Substitutions in a minibinder against ribosomal protein eL27

A tryptophan on a helix near the C terminus marks this site on eL27, a protein of the large ribosomal subunit, here from therian mammals. The site also takes in strands and loops bearing leucines, a methionine and an arginine, and it faces a 68-residue helical binder.

Target sequence: MGKFMKPGKVALVLAGHYSGGKAIIMKNIDDGTSDRPYSHSLVAGIDCYPRKAIAAMGKKKIAKRSKIKSFVTVYNYNHLMPTRYSVDIPLNKTVISKDVFRDPALKRKARREVKVKFEERYKTGKNKWFFQKLWF

Starting binder sequence: SEESEDEEEEKEFKVITRVMKLYKKMMKKVRAEEAKVDSDEEKEKILDRALAILKKKYEEMLEEADAN

Backbone model:
């Protein structure tokens, strides 16, 4: 649980475009690769968080506020701060893999898979902290 | 137990909220220091050092919260 990176663990993004946001660790590459000779992680996270909806809103407006924009990317371990939170969202590891960065169509498919699964989980009301935007 | 889980989540939420407030302040200082140097390599070193300090502070805050 300490500094060990595990699939399913929630990490805070500390650098780059999505800094300040939350992401799920999908896969760790501890030894690096030839093109990334440092420890790095494949992550799936939230770019645009769902907004609160109240019962007075119409169903169409509630559905609009429940939409989630996701991302899939790779981060250096130093740019992630793992938390004690873990989530069990069933993300398809065949679709969401490092190979998707070679082909924009595969990357779009991976982002859609993440978006679909995040929205499904959000609608159940589970893992509320993960879907709540941090305000700081 | 359910009560134990709720208390643990609230404890970590408070710590994360505090550390991310520090992160915001720290990043303002990091951006100011990066503006004083010309090389991307030096900018990255400034950032990485600051992030290491932040991560250490987060771990210390979690340990302190566990002790209380």
């Amino acid at each position: 649980m300490g500094k060990f990176m595990k699939p399913g663990k929630v990490a805070l993004v500390l650098a780059g475009h999505y800094s300040g946001g939350k992401a799920i660790i999908m896969k760790n590459i501890d030894d690096g690769t030839s093109d990334r000779p440092y420890s790095h992680s494949l992550v799936a996270g939230i770019d645009c968080y769902p907004r609160k909806a109240i019962a007075a809103m119409g169903k169409k407006k509630i559905a609009k506020r429940s939409k989630i924009k996701s991302f899939v990317t790779v981060y250096n371990y130093n740019h992630l701060m793992p938390t004690r939170y873990s989530v069990d969202i069933p993300l398809n590891k065949t679709v969401i893999s490092k190979d998707v960065f070679r082909d924009p169509a595969l990357k779009r498919k991976a982002r859609r898979e993440v978006k679909v699964k995040f929205e499904e989980r959000y609608k159940t009301g589970k893992n509320k902290w993960f879907f709540q935007k941090l305000w700081f | 137990s359910e009560e134990s889980e709720d208390e643990e989540e609230e404890k970590e939420f408070k710590v994360i909220t505090r550390v991310m407030k520090l992160y915001k302040k720290m990043m303002k200082k990091v951006r100011a220091e990066e503006a004083k140097v010309d090389s991307d390599e030096e900018k990255e070193k400034i950032l990485d050092r600051a992030l290491a300090i932040l991560k250490k502070k987060y771990e210390e805050m979690l340990e302190e919260a566990d002790a209380n």

All structures and outcomes here come from computation, not measurement. Every substitution is in the binder, and each variant is built on, and compared with, the best design so far.

1. E12I/Y23L changes two residues of the first helix. Binder Glu12 lies against target Arg84 and Tyr85, binder Tyr23 against target Leu14 and Phe136, and they hydrogen-bond to the Arg84 and Leu14 backbones respectively. The variant is predicted to bind less strongly. Both bonds disappear, as does position 23's contact with Phe136, so either substitution could be responsible.

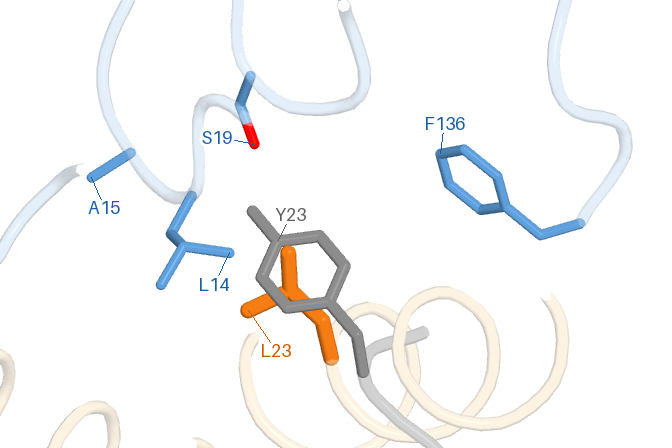
Y23L beside target Leu14, Ala15, Ser19 and Phe136, with the old side chain gray, the new one orange and target residues blue. Each close-up shows one of several predicted models, with close polar atoms joined by dashes; the text counts only contacts that most of the models share.

2. I16K replaces a first-helix isoleucine nestled among target Thr83, Tyr85, Trp129 and Leu134. It greatly impairs predicted binding. No reliable complex emerges, probably because a charge is costly to bury in this largely nonpolar pocket.

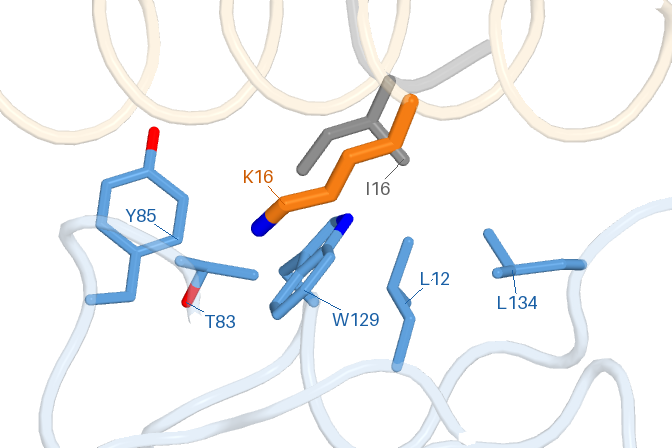
I16K with target Leu12, Thr83, Tyr85, Trp129 and Leu134.

3. E12Y/L47M/L54A alters binder Glu12, next to target Arg84, and two second-helix leucines: Leu47 grazes target Ala15 and His79, and Leu54 rests on target Leu14. Predicted binding is sharply down. The binder cannot be placed with confidence, leaving no contacts to explain the loss.

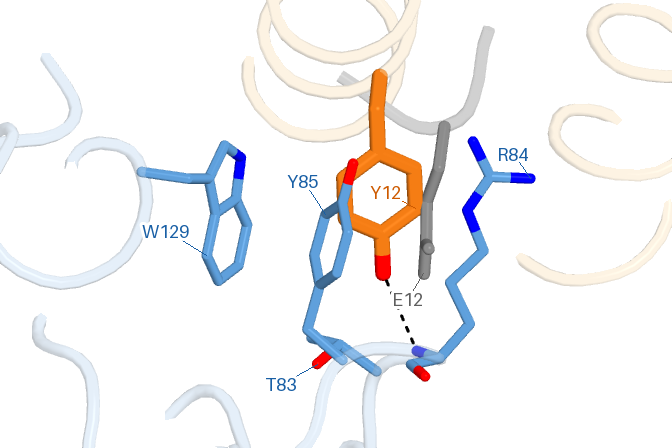
E12Y with target Thr83, Arg84, Tyr85 and Trp129.

4. Y23V removes the binder ring that meets target Leu14 and Phe136. With it present, the modelled hold loosens. The binder shifts, and valine only brushes target Leu12, Leu14 and Met81. It seems too short to replace the ring and cannot make the tyrosine's hydrogen bond.

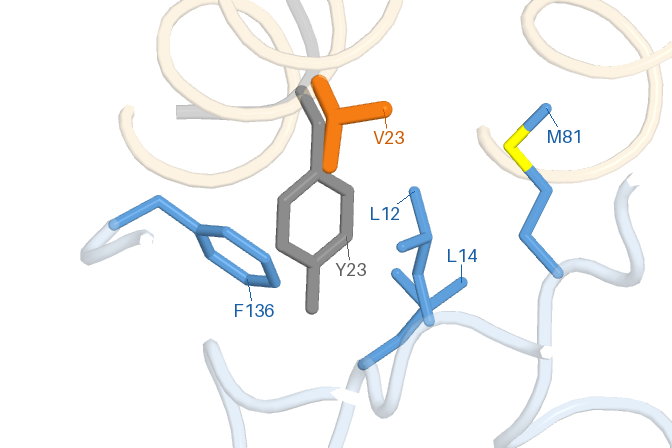
Y23V, with the old binder overlaid on the new pose, and target Leu12, Leu14, Met81 and Phe136.

5. E8D/K55L/Y58K involves binder Glu8, which skims target Arg84, and Lys55 and Tyr58 of the second helix, which both touch target Met81. Lys55 also meets target Leu14 and hydrogen-bonds to the backbone of Tyr77, Asn78 and Leu80. The variant is expected to bind far less strongly. Leucine keeps the nonpolar contacts but not the bonds, while Lys58 reaches the backbone of target Pro82. Losing the amine at 55 or the ring at 58 could account for the drop.

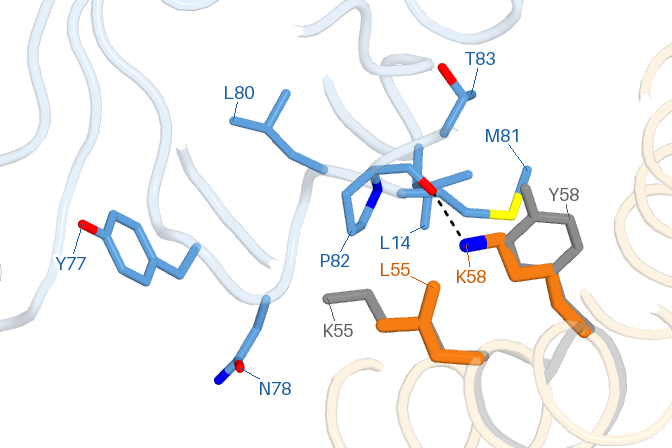
K55L/Y58K with target Leu14 and Tyr77 through Thr83.

6. E12L/M20F/L47T changes binder Glu12 by target Arg84, Met20 against target Leu12 and Phe136, and the peripheral Leu47. The combination impairs computed binding. Leu12 of the binder lacks the backbone bond, and Phe20 trades target Leu12 for Gly20. A rigid ring may fit less well than methionine, though its effect is not isolated.

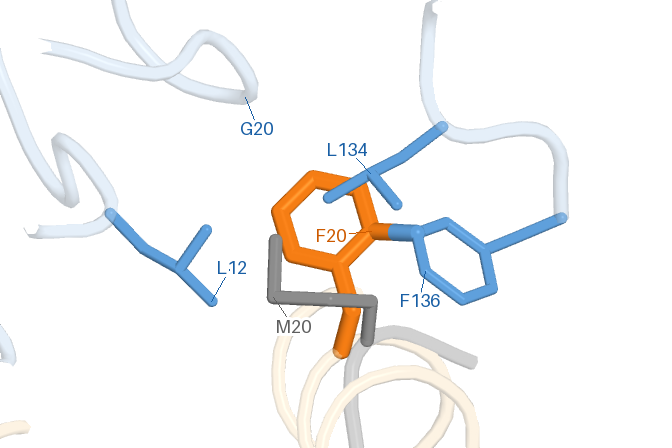
M20F with target Leu12, Gly20, Leu134 and Phe136.

7. V19I enlarges a first-helix valine that only just reaches target Met81. Predicted binding is essentially flat. Isoleucine sits more fully against Met81, apparently to little benefit, and valine stays.

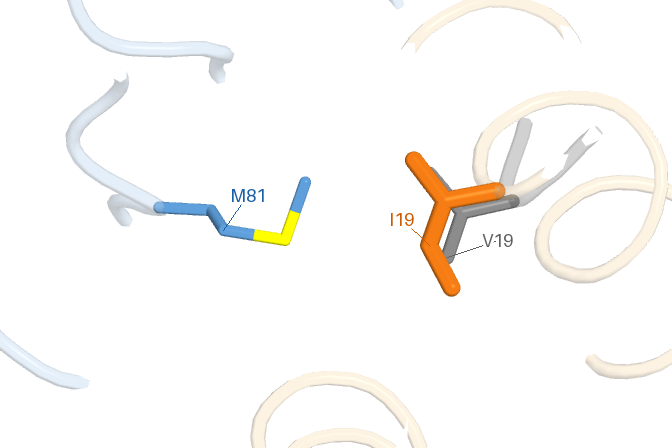
V19I with target Met81.

8. E9K reverses the charge of binder Glu9, which leans on target Tyr85 and shares a backbone hydrogen bond with it. The modelled hold stays about the same. The bond survives although the packing goes, suggesting that charge matters little here. Glutamate is retained.

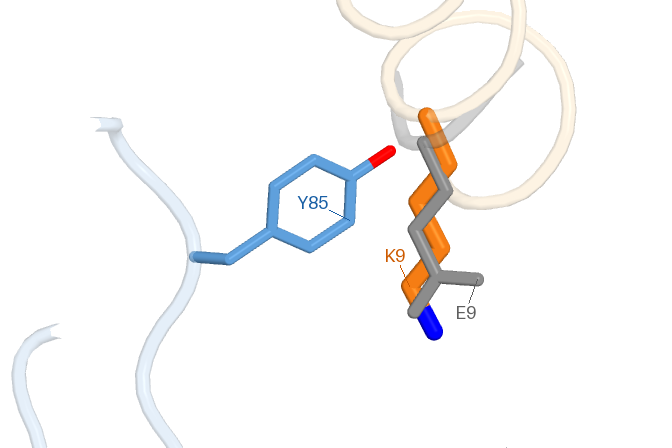
E9K with target Tyr85.

9. E12D/K55I shortens binder Glu12, beside target Arg84, and replaces Lys55, which bonds to the target backbone around Asn78. The variant is predicted to bind less strongly. Asp12 swaps its backbone bond for a salt bridge with Arg84, and Ile55 touches target Leu14 and Asn78 without hydrogen bonding. The missing amine is a plausible cause.

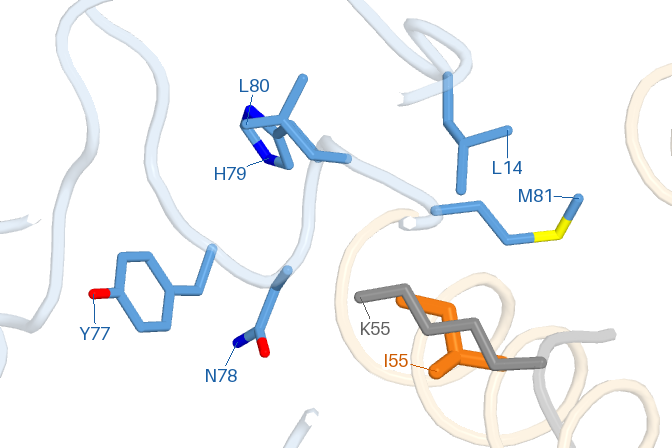
K55I with target Leu14 and Tyr77 through Met81.

10. E8R/F13A/Y58Q replaces the marginal binder Glu8, along with Phe13 on target Trp129 and Tyr58 on target Met81. Together they weaken predicted binding. Arg8 finds no lasting partner, Ala13 hardly reaches Trp129, and Gln58 keeps Met81 while bonding to the target Pro82 backbone. Either lost ring might matter.

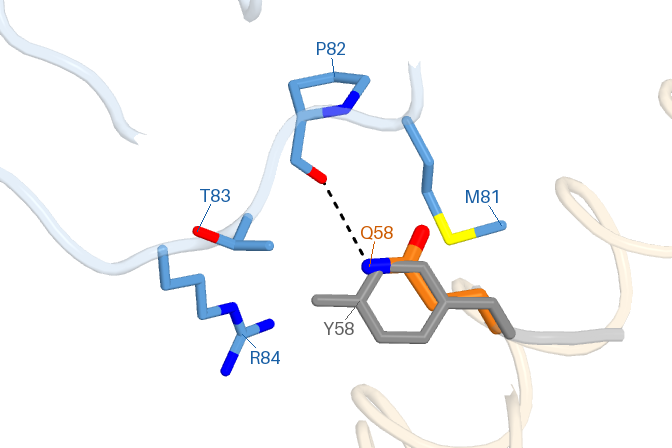
Y58Q with target Met81, Pro82, Thr83 and Arg84.

11. E12Y/K55V again changes binder Glu12 and Lys55, both hydrogen-bonded to target backbone. Computed binding is steeply down. Tyr12 preserves the bond to target Arg84 and lies along Thr83 to Tyr85, whereas Val55 loses its bonds and makes only glancing contacts. This points toward position 55 without clearing the tyrosine.

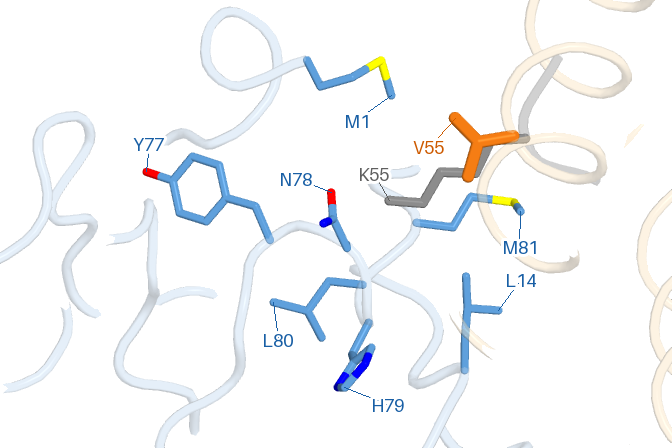
K55V with target Met1, Leu14 and Tyr77 through Met81.

12. E12T changes only the binder glutamate that contacts target Arg84 and Tyr85. The predicted hold is roughly unchanged. Threonine scarcely meets Arg84, so the glutamate's bond appears dispensable, which shifts suspicion in earlier variants toward the accompanying substitutions. Glu12 stays.

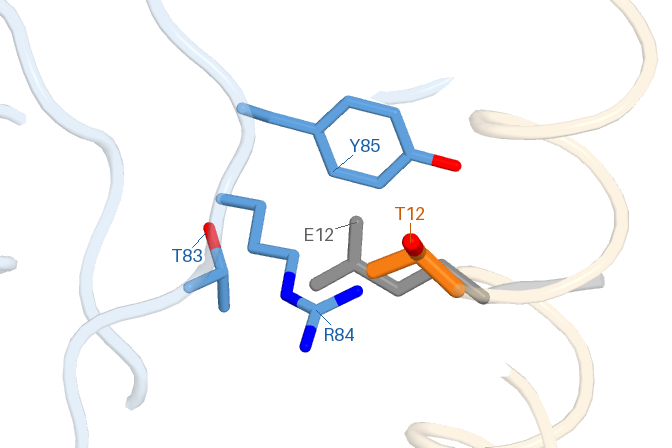
E12T with target Thr83, Arg84 and Tyr85.

13. Y58Q, this time alone, removes the binder ring lying on target Met81. The variant is expected to bind far less strongly. Glutamine still touches Met81 and bonds to the target Pro82 backbone, but binder Glu12 and Ile16 lose target Tyr85. An aromatic face probably suits methionine better than an amide does. The contacts do not explain why variant 10 suffers less.

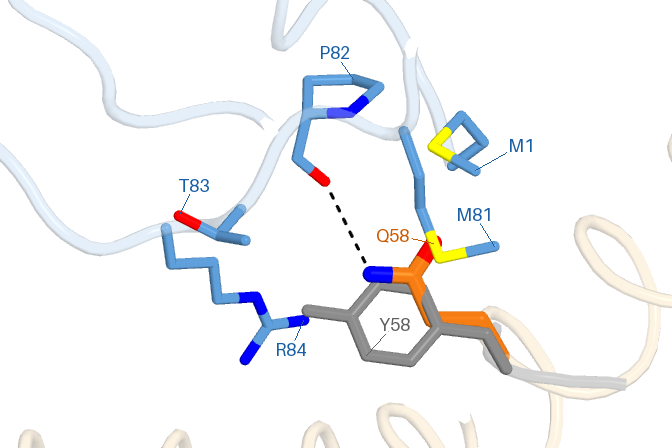
Y58Q with target Met1 and Met81 through Arg84.

14. L62M replaces a second-helix leucine that rests against target Arg84. It improves predicted binding and is carried forward. Methionine keeps the same partner, while binder Ile16 loses target Tyr85 and binder Lys11 nears the like-charged Arg84. A flexible side chain may follow the arginine's nonpolar stem better, but the contacts show no clear cause.

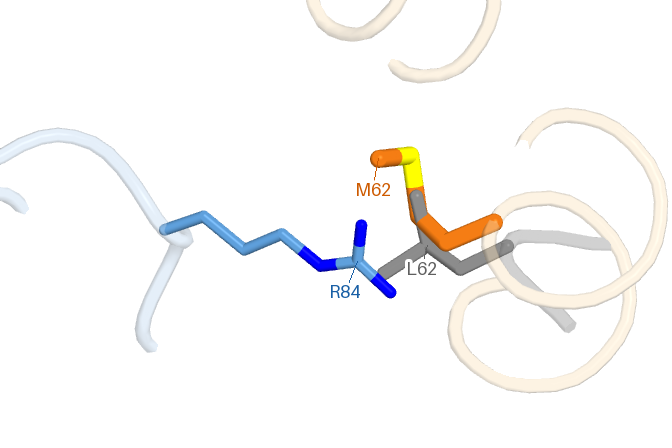
L62M with target Arg84.

15. E12D/K21L/D48H alters binder Glu12, on target Thr83 and Arg84, and two residues now in faint contact: Lys21 with target Phe136, and Asp48 with target Asn78 and His79. Predicted binding is down. Asp12 forms a salt bridge with Arg84, Leu21 meets Phe136, and His48 bonds to Asn78 and His79. These gains evidently do not suffice, perhaps because Asp12 loses its packing and binder Lys55 leaves target Leu14.

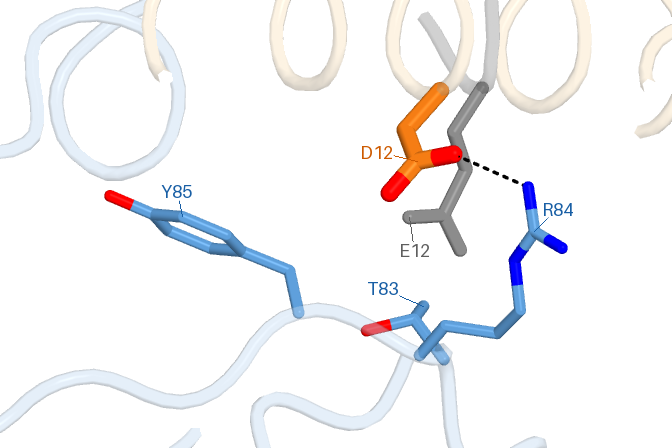
E12D with target Thr83, Arg84 and Tyr85.

16. E9L/F13A changes binder Glu9, on target Tyr85, and Phe13, on target Trp129. The modelled hold tightens, and both are kept. Leu9 spans Tyr85 and Trp129, while Ala13 still contacts Trp129. The smaller residue may leave room for leucine to cover both rings, but neither substitution is tested alone.

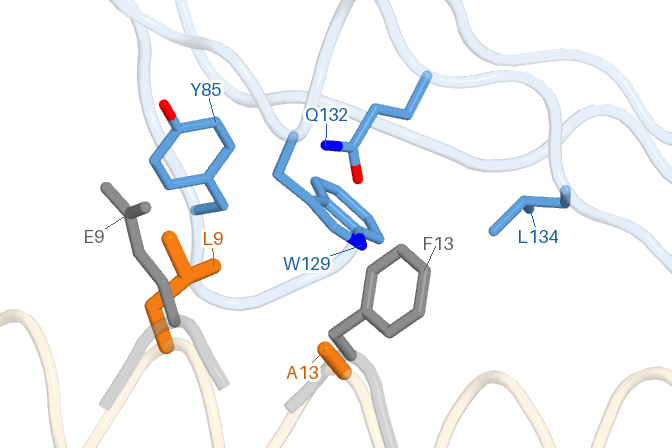
E9L/F13A with target Tyr85, Trp129, Gln132 and Leu134.

17. I16A/L51V shrinks binder Ile16, now among target Leu12, Thr83, Trp129 and Leu134, and second-helix Leu51, on target Leu14 and His79. The variant is predicted to bind far less strongly. Ala16 retains only Trp129 and Val51 only Leu14, so underfilled nonpolar space is the likely cost.

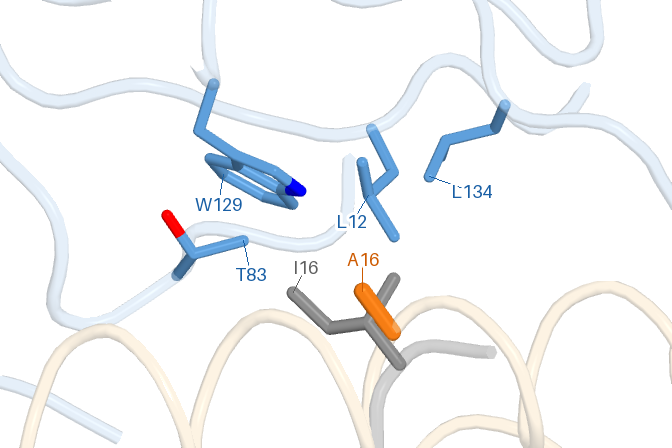
I16A with target Leu12, Thr83, Trp129 and Leu134.

18. I16M/K21Y/Y23K changes binder Ile16 in its pocket, Lys21 at the fringe of target Phe136, and Tyr23 on target Leu14 and Phe136. The set severely impairs computed binding. Met16 misses target Leu134, and Tyr21 remains marginal. Lys23 bonds to the Leu14 backbone and target Ser19 but loses Phe136, suggesting that hydrogen bonds cannot make up for the lost packing.

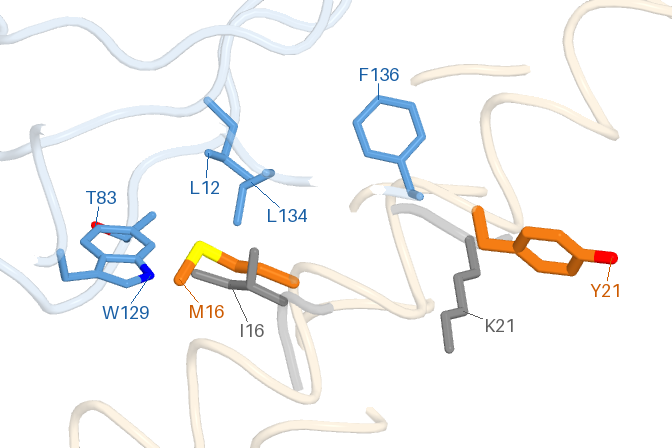
I16M/K21Y with target Leu12, Thr83, Trp129, Leu134 and Phe136.

19. T17Q/D40P/D48N replaces binder Thr17 and Asp40, neither in regular contact with the target, and Asp48, which brushes target Asn78 and His79. Predicted binding is up, and all three are kept. Gln17 hydrogen-bonds to the backbone of target Trp135, Asn48 settles against Asn78, and Pro40 makes no stable contact. Either new contact may help, and proline may steady the start of the second helix.

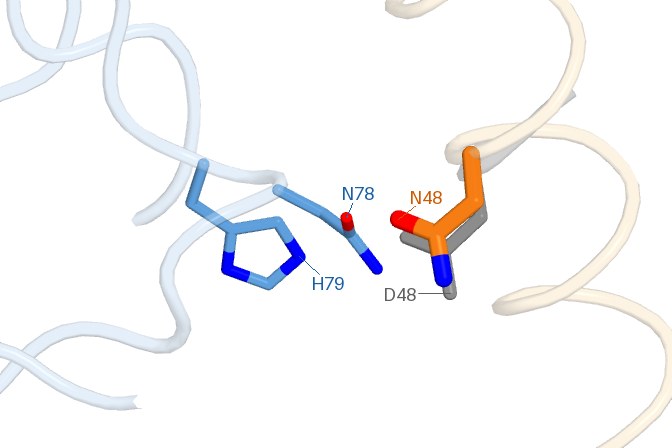
D48N with target Asn78 and His79.

Variant 19 is the best design overall. It carries E9L/F13A/T17Q/D40P/D48N/L62M, has a confidently modelled interface, and is predicted to bind far more strongly than the starting design.

Final binder sequence: SEESEDEELEKEAKVIQRVMKLYKKMMKKVRAEEAKVDSPEEKEKILNRALAILKKKYEEMMEEADAN

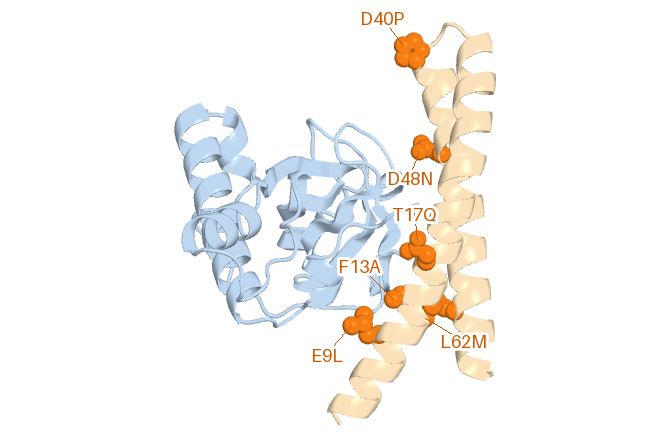
The final complex, with the target pale blue, the binder pale orange and side chains that differ from the start as orange spheres.

The predictions favor a binder that covers this target's nonpolar patches and hydrogen-bonds to its exposed backbone. The clearest preferences are isoleucine at binder position 16, in the pocket by target Trp129, tyrosine at 23 on target Leu14 and Phe136, and tyrosine at 58 on target Met81. Lysine at 55, bonding to the backbone of target Tyr77, Asn78 and Leu80, also appears important, although it is only ever replaced alongside other residues. Binder Met20, Leu51 and Leu54 extend the cover over target Leu14.

At the edges, the predictions favor methionine at binder position 62 against target Arg84, leucine at 9 paired with alanine at 13 against target Trp129, and glutamine at 17 and asparagine at 48 together with proline at 40. Positions 12 and 19 tolerate threonine and isoleucine respectively. They disfavor a charge or a cavity at 16, loss of the rings at 23 and 58, and a purely nonpolar side chain at 55. Extra polar contacts are not predicted to help when they come at the cost of packing.